Biochemist: The target is a bacterial DUF2442 domain-containing protein, possibly just one domain of it, and the binder is an antibody Fv.

Target sequence: MNTLISAEAKAQEVKITNEDLIVTLIDSREIKIPLVWFPKLFHATKAQRKKFRFIGNGIGIHWPSIDEDLSVPALLRI

Starting heavy and light chains: VH: QVQLVQSGAEVKKPGSSVKVSCKASGGTFSRFIISWVRQAPGQGLEYLGEVAVIIGILNYNKKFKGRVTITADKSTSTAYMELSSLRSEDTAVYYCARISPGDSYSNLYIDYWGQGTMVTVSS VL: DVVMTQSPLSLPVTLGQPASISCRSSQSFQYSFMLKLFNWFQQRPGQSPRRLIYKVSNRFSGVPDRFSGSGSGTDFTLKISRVEAEDVGVYYCMQSFYLPLTFGQGTKLEIK

Here is the predicted structure of the unmutated complex.
């Protein structure tokens, strides 16, 4: 559901558990997605998972060590 | 290999509704995003909306909000698009298309199209 | 909505000659995660659209190597190095980063 947000979907926090990718949006909502849906993250070490940067003030998330790029607006479509 | 097979052509009167089906085979339907796109005669392509099948997330083009209803049935691997309050300008070929999950949900692009369903709205 | 503007809209080409189709977007696609979501489609006469190019420049399986894509930011190009008779049809650019998904107007390629 992407009603009620008038601004671009942007992340302010990312957490990765053994099972889930958890993204906190700038409006404080959390989205929780099965980690297996992102094989590069699923097979990464804990250290690799922690090395990320926000791009475009949070519209993108980049993990340099595993070369994974996620679009935060695209995460709201799944 | 993924295949999308749509229901047959329809002739409808103004003010009525049409429901087009899109049956998927191959792949894992629950991982699909099924998008609906139409093409009026001699015109380009226009996005109507989509459903992310696994949890039922819907997105609609605001141009059609209120008239388009998109659903998916996991048990039959079939998506549906219903357009209500039909007008003559809704005459078009309606396509379903898969937005590919690839091997990761970071790769969202249209890779397969259905054969199209002609909907003709006339009095 | 992101506007995708193609040029030319009609492209008559002599067999064996190159063809070039431009697509300009109203929004910049400067980051790699945006470029992943820029695509080209081919629609042959009487057929549904079919996949051609993803991620700006990557050919789908079964697409001949005479097709190539390039671009970034707001400007994207599809090229056919040597046009063949089977290349007749309409070509569309599309972006799937912003909703709604938006397409270029289409470029009709014809053999003259």
């Amino acid at each position: 559901m992407n009603t009620l947000i008038s601004a671009e979907a942007k992340a302010q926090e990312v957490k990765i558990t053994n099972e889930d990718l958890i993204v906190t949006l700038i409006d404080s909502r959390e989205i929780k997605i099965p980690l297996v849906w992102f094989p590069k993250l699923f097979h990464a070490t804990k250290a690799q998972r922690k090395k990320f940067r926000f791009i475009g003030n949070g519209i993108g998330i980049h993990w340099p060590s595993i070369d994974e790029d996620l679009s935060v607006p695209a995460l709201l479509r799944i | 290999q993924v295949q999308l097979v749509q229901s047959g052509a329809e002739v409808k009167k103004p003010g009525s509704s049409v429901k087009v089906s899109c049956k998927a085979s191959g792949g894992t339907f629950s991982r699909f995003i099924i998008s609906w796109v139409r093409q009026a005669p001699g015109q380009g392509l226009e996005y109507l909306g989509e459903v992310a099948v696994i949890i039922g997330i819907l997105n609609y083009n605001k141009k059609f909000k209120g008239r388009v209803t998109i659903t998916a049935d996991k048990s039959t691997s079939t998506a549906y698009m219903e357009l209500s309050s039909l007008r003559s300008e809704d005459t078009a070929v309606y396509y379903c298309a898969r937005i590919s999950p690839g091997d990761s949900y970071s790769n969202l692009y249209i890779d397969y199209w259905g054969q199209g369903t002609m909907v003709t709205v006339s009095s | 909505d992101v506007v995708m503007t193609q040029s030319p809209l009609s492209l008559p080409v002599t067999l064996g000659q190159p063809a070039s189709i431009s697509c300009r977007s109203s929004q910049s696609f400067q980051y790699s995660f945006m470029l992943k979501l820029f695509n080209w489609f081919q629609q042959r006469p009487g057929q549904s659209p079919r996949r051609l190019i993803y991620k700006v420049s990557n050919r789908f399986s079964g697409v001949p190597d005479r097709f190539s894509g390039s671009g970034s930011g707001t400007d994207f190009t599809l090229k056919i190095s040597r046009v063949e008779a089977e290349d007749v049809g309409v070509y569309y650019c599309m972006q799937s980063f912003y909703l709604p998904l938006t397409f270029g107007q289409g470029t009709k390629l014809e053999i003259k």

What does the site look like?

Structural biologist: It spans helices, strands and loops. Numbering each chain sequentially, the heavy chain covers target W37, F38 and I78, while the light chain lies against target I55, I59, D69 and S71. Both reach target R77. Every structure and outcome here is predicted, and none comes from measurement.

Biochemist: Take heavy D to K at position 103 with heavy Y to F at position 105. D103 grazes target W37 and P39. Y105 rests against target W37, F38 and I78, sharing a backbone hydrogen bond with W37. Is this a predicted improvement over the start?

Structural biologist: No, it's a step backward, so the start remains our reference, the best design so far. The variant has no reliable pose, and I can't separate the charge reversal from the lost hydroxyl.

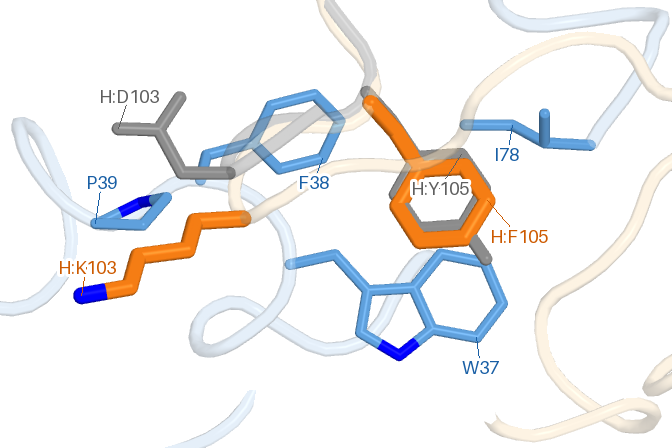
Heavy D to K at position 103 and Y to F at position 105, with old side chains gray, new ones orange, and target W37, F38, P39 and I78 blue. Dashes in these pictures mark polar contacts in a single prediction; only those that persist from model to model count as bonds in the text.

Biochemist: Heavy S104 brushes target W37, F38, P39 and E68. With S to K at position 104, can the variant be expected to out-bind the reference?

Structural biologist: No, it falls short. Its placement is uncertain, but a long, charged lysine may fit poorly where a small serine sits.

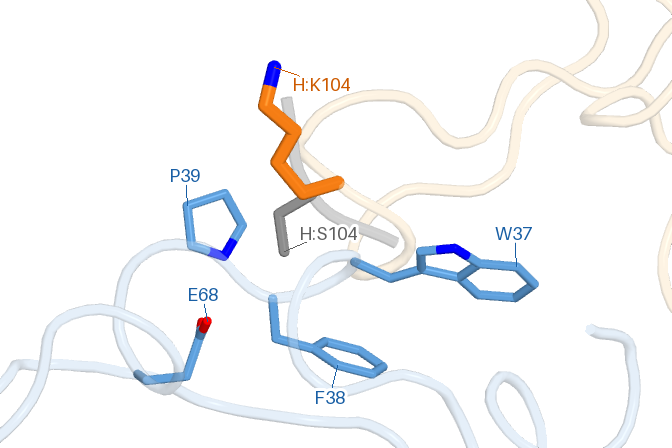
Heavy S to K at position 104, with target W37, F38, P39 and E68.

Biochemist: Heavy I57 leans on target I78. Does I to H at position 57 make a weaker binder?

Structural biologist: Not weaker, just equivalent in the prediction. Histidine touches target R77 and I78 and hydrogen-bonds to the R77 backbone. That bond may only repay the cost of taking a polar ring out of water.

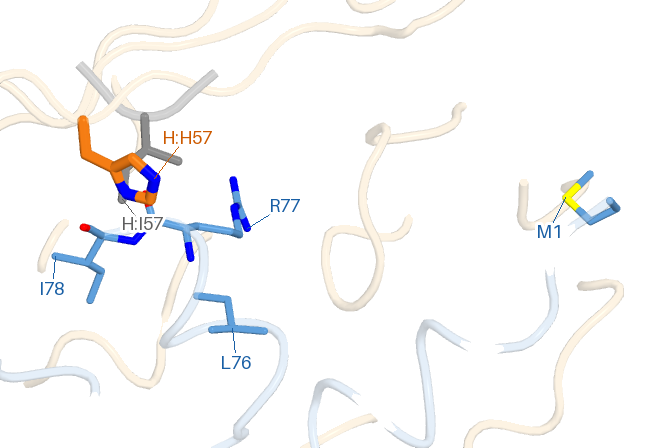
Heavy I to H at position 57, with target M1, L76, R77 and I78.

Biochemist: Consider heavy I to D at position 99 with light F to L at position 33. I99 just reaches target R77, and F33 covers target I55, I59, G60 and S71. A gain or a loss?

Structural biologist: A predicted loss. With no dependable pose and edits in both chains, I can't assign the cause.

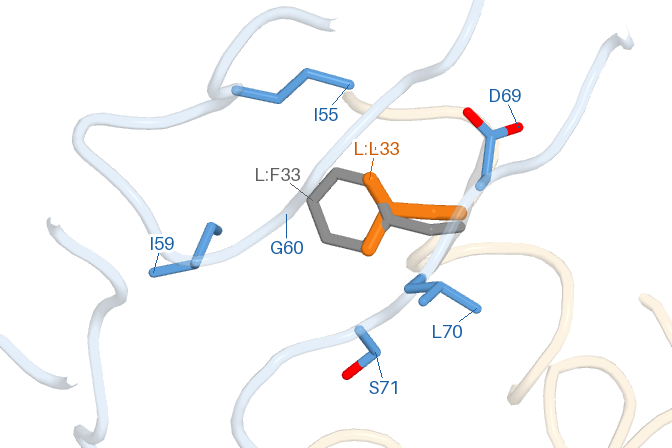
Light F to L at position 33, with target I55, I59, G60 and S71.

Biochemist: Heavy E50 forms a salt bridge with target R77, and light M34 skims target I59. Is heavy E to Q at position 50 with light M to F at position 34 an improvement?

Structural biologist: No, it's predicted to be a large step backward, with no trustworthy pose. The missing charge, the bulkier ring or their combination could be responsible.

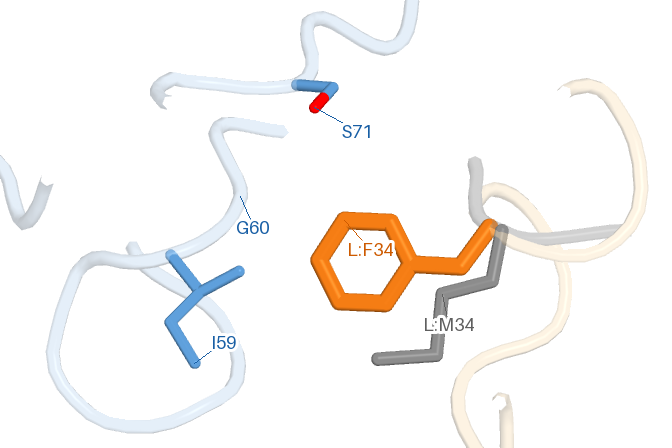
Light M to F at position 34, with target I59, G60 and S71.

Biochemist: Now heavy Y to D at position 105 with light L to R at position 99. The tyrosine lies on target W37, F38 and I78, the leucine on target R77. Can this out-bind the reference?

Structural biologist: No, it's predicted to fall far short. The pose is unresolved, but plausibly aspartate cannot replace a ring on that hydrophobic patch, and arginine repels target R77.

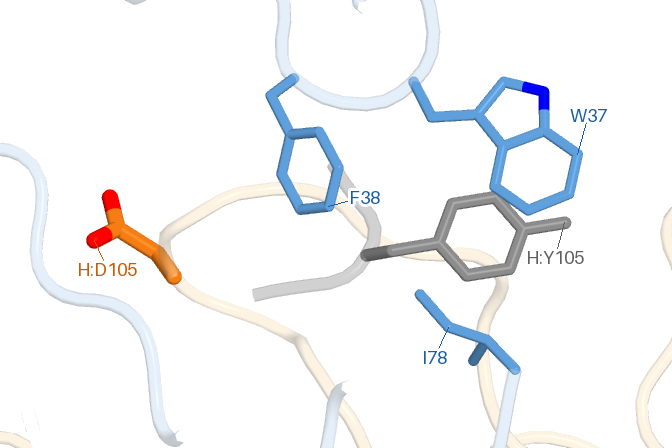
Heavy Y to D at position 105, laid onto the reference pose, with target W37, F38 and I78.

Biochemist: Heavy I55 makes slight contact with target I78. Does I to S at position 55 weaken predicted binding?

Structural biologist: Not weaker; stronger, in fact, and this becomes the reference. Serine hydrogen-bonds to the backbone of target I78, and heavy L108 gains contact with that residue. A polar side chain probably suits the target's chain end better than a greasy one.

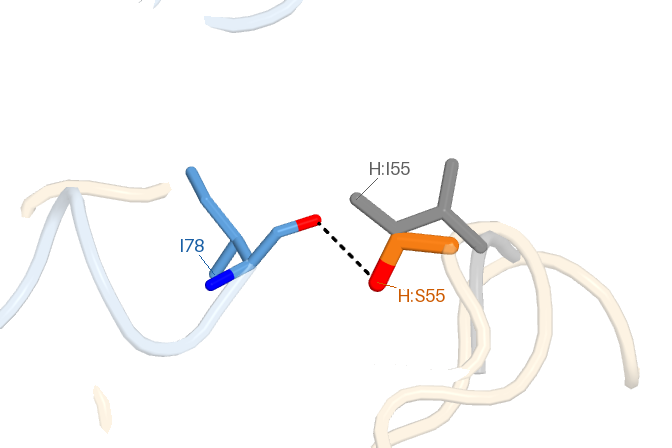
Heavy I to S at position 55, with target I78.

Biochemist: Would heavy Y to H at position 105 with light S to D at position 32 be a gain or a loss? Y105 covers the target's W37 patch, and S32 hydrogen-bonds to target D69.

Structural biologist: Neither one, as modelled. Histidine keeps the tyrosine's contacts and adds a hydrogen bond to the W37 backbone, while aspartate loses the D69 bond. These effects may be small or may cancel.

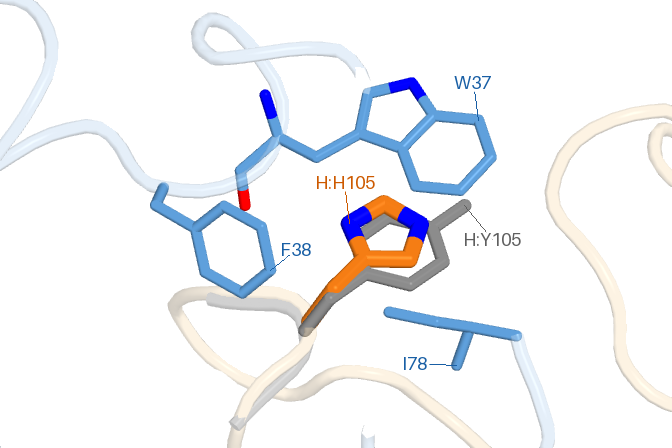
Heavy Y to H at position 105, with target W37, F38 and I78.

Biochemist: Is light S to Y at position 32, replacing that same partner of target D69, an improvement?

Structural biologist: No, it's predicted to be on par. Tyrosine only grazes D69, while heavy I57 picks up target R77 and light F97 picks up target I59. The serine's bond appears dispensable.

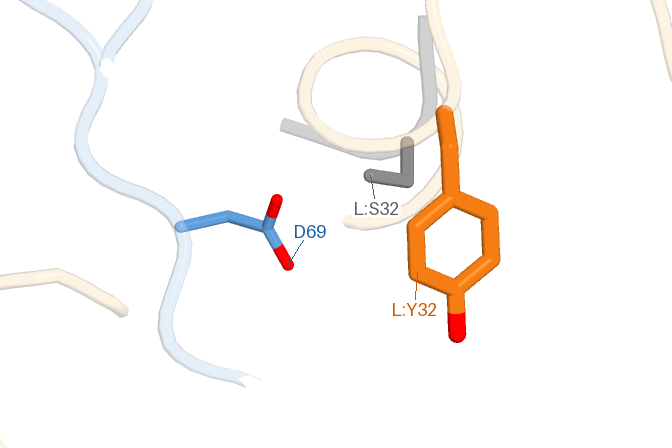
Light S to Y at position 32, with target D69.

Biochemist: What about heavy E to Q at position 50 alone, at the salt bridge to target R77? Can it out-bind the reference?

Structural biologist: No, it's a predicted tie. Glutamine hardly touches R77, but the light F97 backbone gains a hydrogen bond to it, perhaps compensating. This casts suspicion on light F34 in the earlier pair, though the reference has since changed.

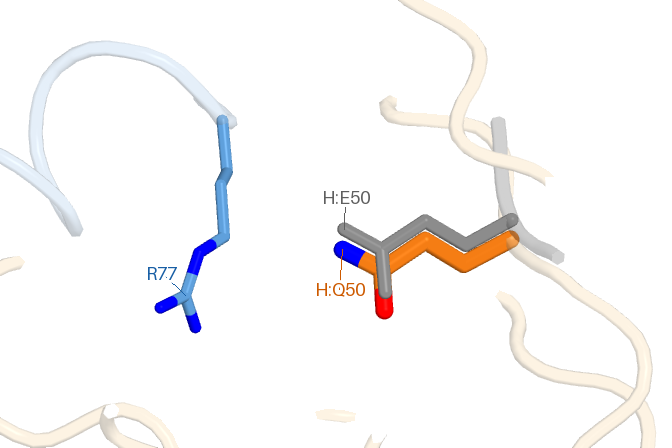
Heavy E to Q at position 50, with target R77.

Biochemist: Take heavy S to T at position 55 with light F to L at position 33. S55 bonds to the target I78 backbone, and F33 covers the patch around target I59. Is that a weaker binder?

Structural biologist: Not weaker, just equivalent by prediction. Threonine trades the bond for contact with target W37. Leucine keeps most of the patch but leaves I59, which light M34 and F97 now touch, possibly making up the difference.

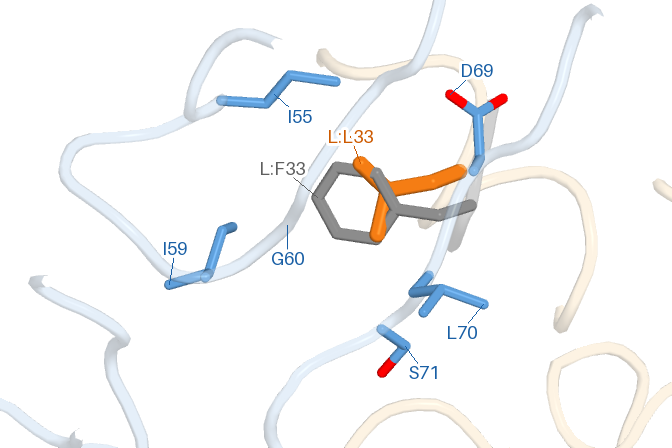
Light F to L at position 33, with target I55, I59, G60, D69 and S71.

Biochemist: Light L37 has no consistent contact with the target. Would L to F at position 37 be a gain or a loss?

Structural biologist: A predicted gain, and it joins heavy S55 in the reference. The ring reaches target S71 and A74, probably filling space that leucine leaves empty. Nearby, light F33 gains contact with target D69, light S32 loses its bond there, and light F97 leaves S71.

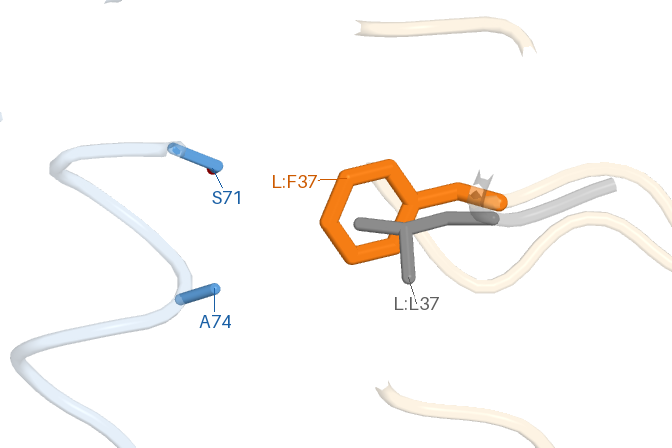
Light L to F at position 37, with target S71 and A74.

Biochemist: Heavy I33 now only brushes target R77 and I78, while heavy S55 bonds to the I78 backbone. Is I to M at position 33 with S to L at position 55 an improvement?

Structural biologist: No, it's a predicted step backward. Methionine lies more fully against both residues, but leucine loses the bond and scarcely meets I78. Restoring a hydrophobic side chain at heavy 55 may be the cost, though the edits aren't separated.

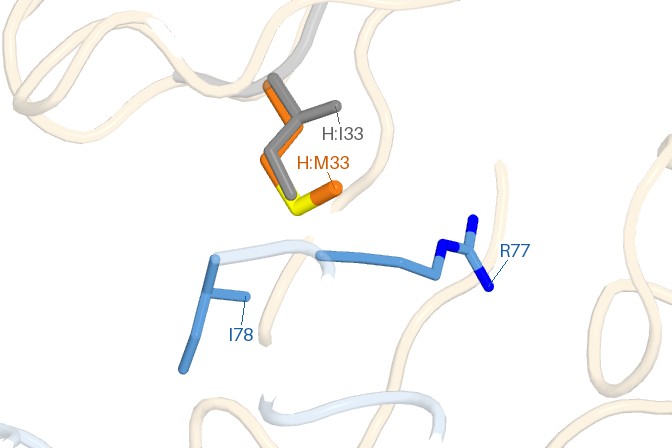
Heavy I to M at position 33, with target R77 and I78.

Biochemist: With heavy S to R at position 55, again replacing the serine bonded to target I78, can the variant out-bind the reference?

Structural biologist: No, it ties in the prediction. Arginine bonds to the backbones of target K32 and I78, while heavy A52 and L108 lose contact with I78. Polarity seems to matter more than size here.

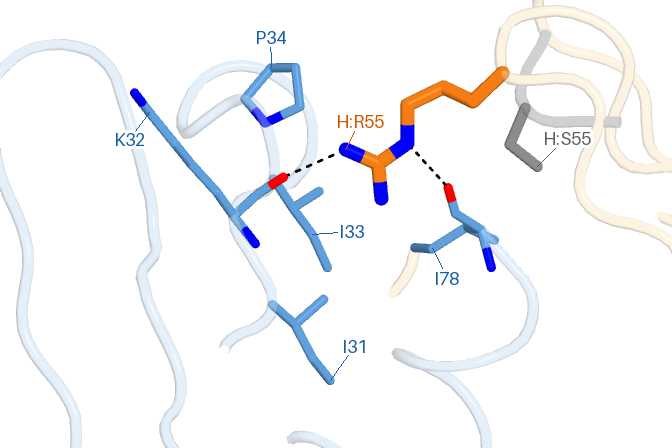
Heavy S to R at position 55, with target K32, P34 and I78.

Biochemist: Consider heavy Y to H at position 105 with light F to Y at position 33. Y105 sits on the target's W37 patch, and F33 on target I55, I59, G60, D69 and S71. Is predicted binding weaker?

Structural biologist: Yes, far weaker. Histidine holds its patch as before, but light Y33 loses D69 and S71, and light Y31 leaves target G56. Since the histidine is tolerated in another pairing, I suspect the added hydroxyl fits poorly, though no variant isolates it.

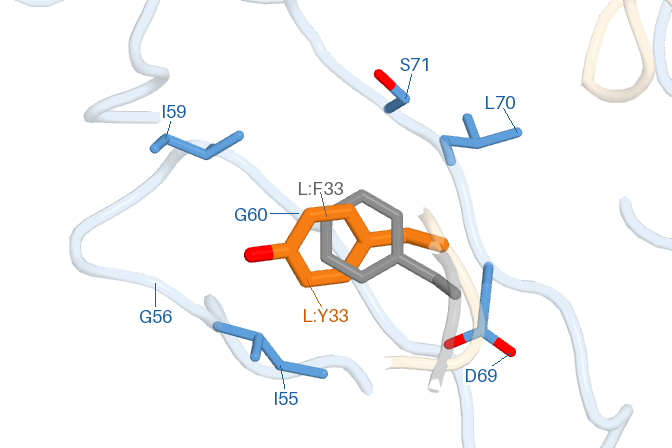
Light F to Y at position 33, with target I55, G56, I59, G60, D69 and S71.

Biochemist: Heavy R31 skims target W37, and heavy E50 pairs with target R77. Would R to Q at position 31 with E to D at position 50 be a gain or a loss?

Structural biologist: A predicted loss. Neither new residue keeps hold of the target, and heavy A52 leaves target I78. Aspartate may be too short to reach R77, but glutamine ties without the bridge, so its loss alone is an incomplete explanation.

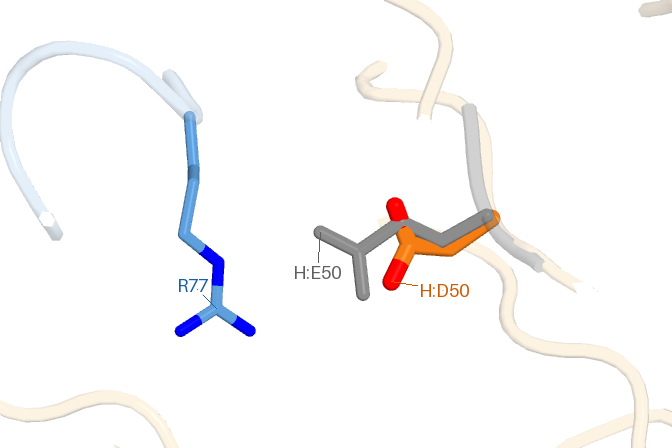
Heavy E to D at position 50, with target R77.

Biochemist: Heavy F32 makes no lasting target contact, and heavy I99 grazes target R77. Is F to N at position 32 with I to E at position 99 an improvement?

Structural biologist: Yes, a predicted improvement, and both edits enter the reference. E99 forms a salt bridge with R77 while N32 stays clear, and heavy L108 loses target A74 and I78. The bridge is a plausible reason, but neither edit is isolated. The earlier variant with aspartate here fares worse, so reach or the accompanying edit may matter.

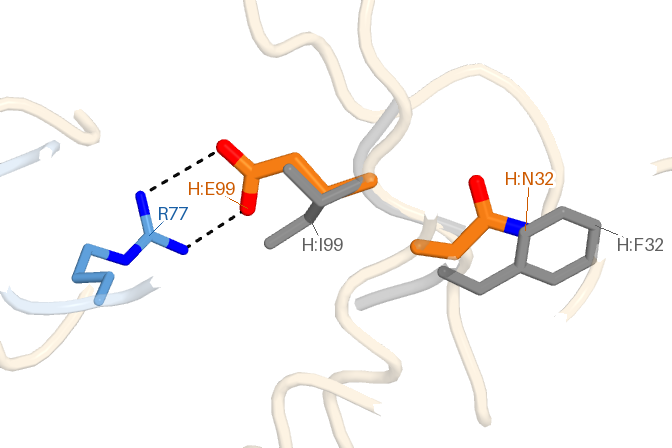
Heavy I to E at position 99 and F to N at position 32, with target R77.

Biochemist: Heavy Y105 still rests on target W37, F38 and I78. With Y to F at position 105 alone, can the variant out-bind the reference?

Structural biologist: No, it's a computed tie. Phenylalanine keeps the packing and the backbone bond, so the hydroxyl seems unnecessary. That points toward heavy K103 as the trouble in the first variant, albeit on a different background.

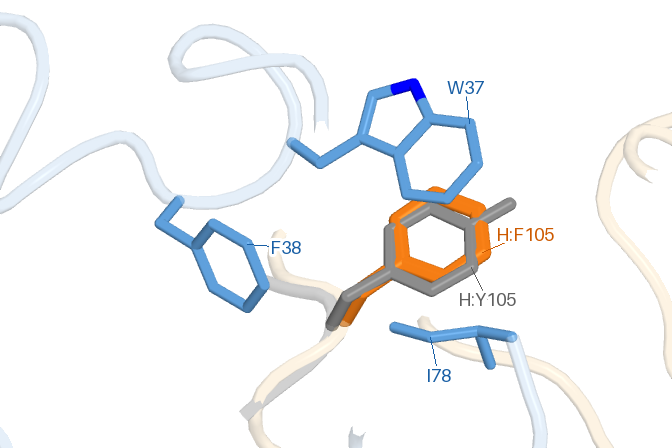
Heavy Y to F at position 105, with target W37, F38 and I78.

Biochemist: Which design is best overall?

Structural biologist: The one carrying heavy F to N at position 32, I to S at position 55 and I to E at position 99, plus light L to F at position 37. It is predicted to be far better than the start, with a confidently modelled interface.

Its sequences: VH: QVQLVQSGAEVKKPGSSVKVSCKASGGTFSRNIISWVRQAPGQGLEYLGEVAVISGILNYNKKFKGRVTITADKSTSTAYMELSSLRSEDTAVYYCARESPGDSYSNLYIDYWGQGTMVTVSS VL: DVVMTQSPLSLPVTLGQPASISCRSSQSFQYSFMLKFFNWFQQRPGQSPRRLIYKVSNRFSGVPDRFSGSGSGTDFTLKISRVEAEDVGVYYCMQSFYLPLTFGQGTKLEIK

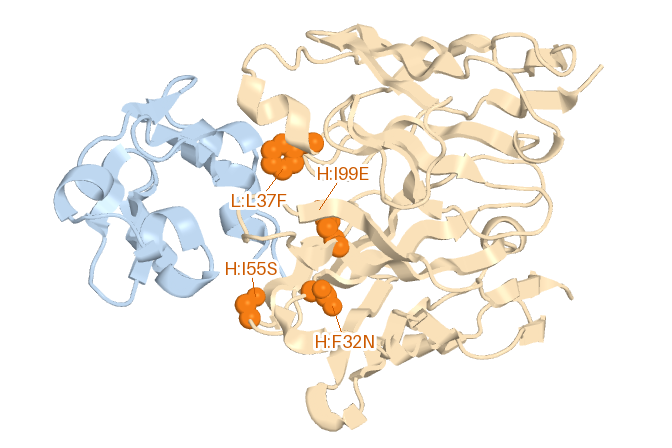
The whole final complex, with the target pale blue, the binder pale orange and side chains that differ from the start as orange spheres.

Biochemist: So what does this target want from a binder?

Structural biologist: The predictions favor glutamates at heavy 50 and 99 around target R77, with light L99 alongside, though glutamine is tolerated at heavy 50. They favor a ring at heavy 105 against target W37, F38 and I78, and a polar residue at heavy 55 near the I78 backbone. On the light chain, they favor phenylalanine at 37 over target S71 and A74, and a nonpolar side chain at 33 against target I55 and G60.

They argue against lysine at heavy 104 and greasy residues at heavy 55. With less certainty, because these edits come in pairs, they also disfavor aspartate at heavy 50 or 105, lysine at heavy 103, tyrosine at light 33, phenylalanine at light 34, and arginine at light 99 beside the target's own R77.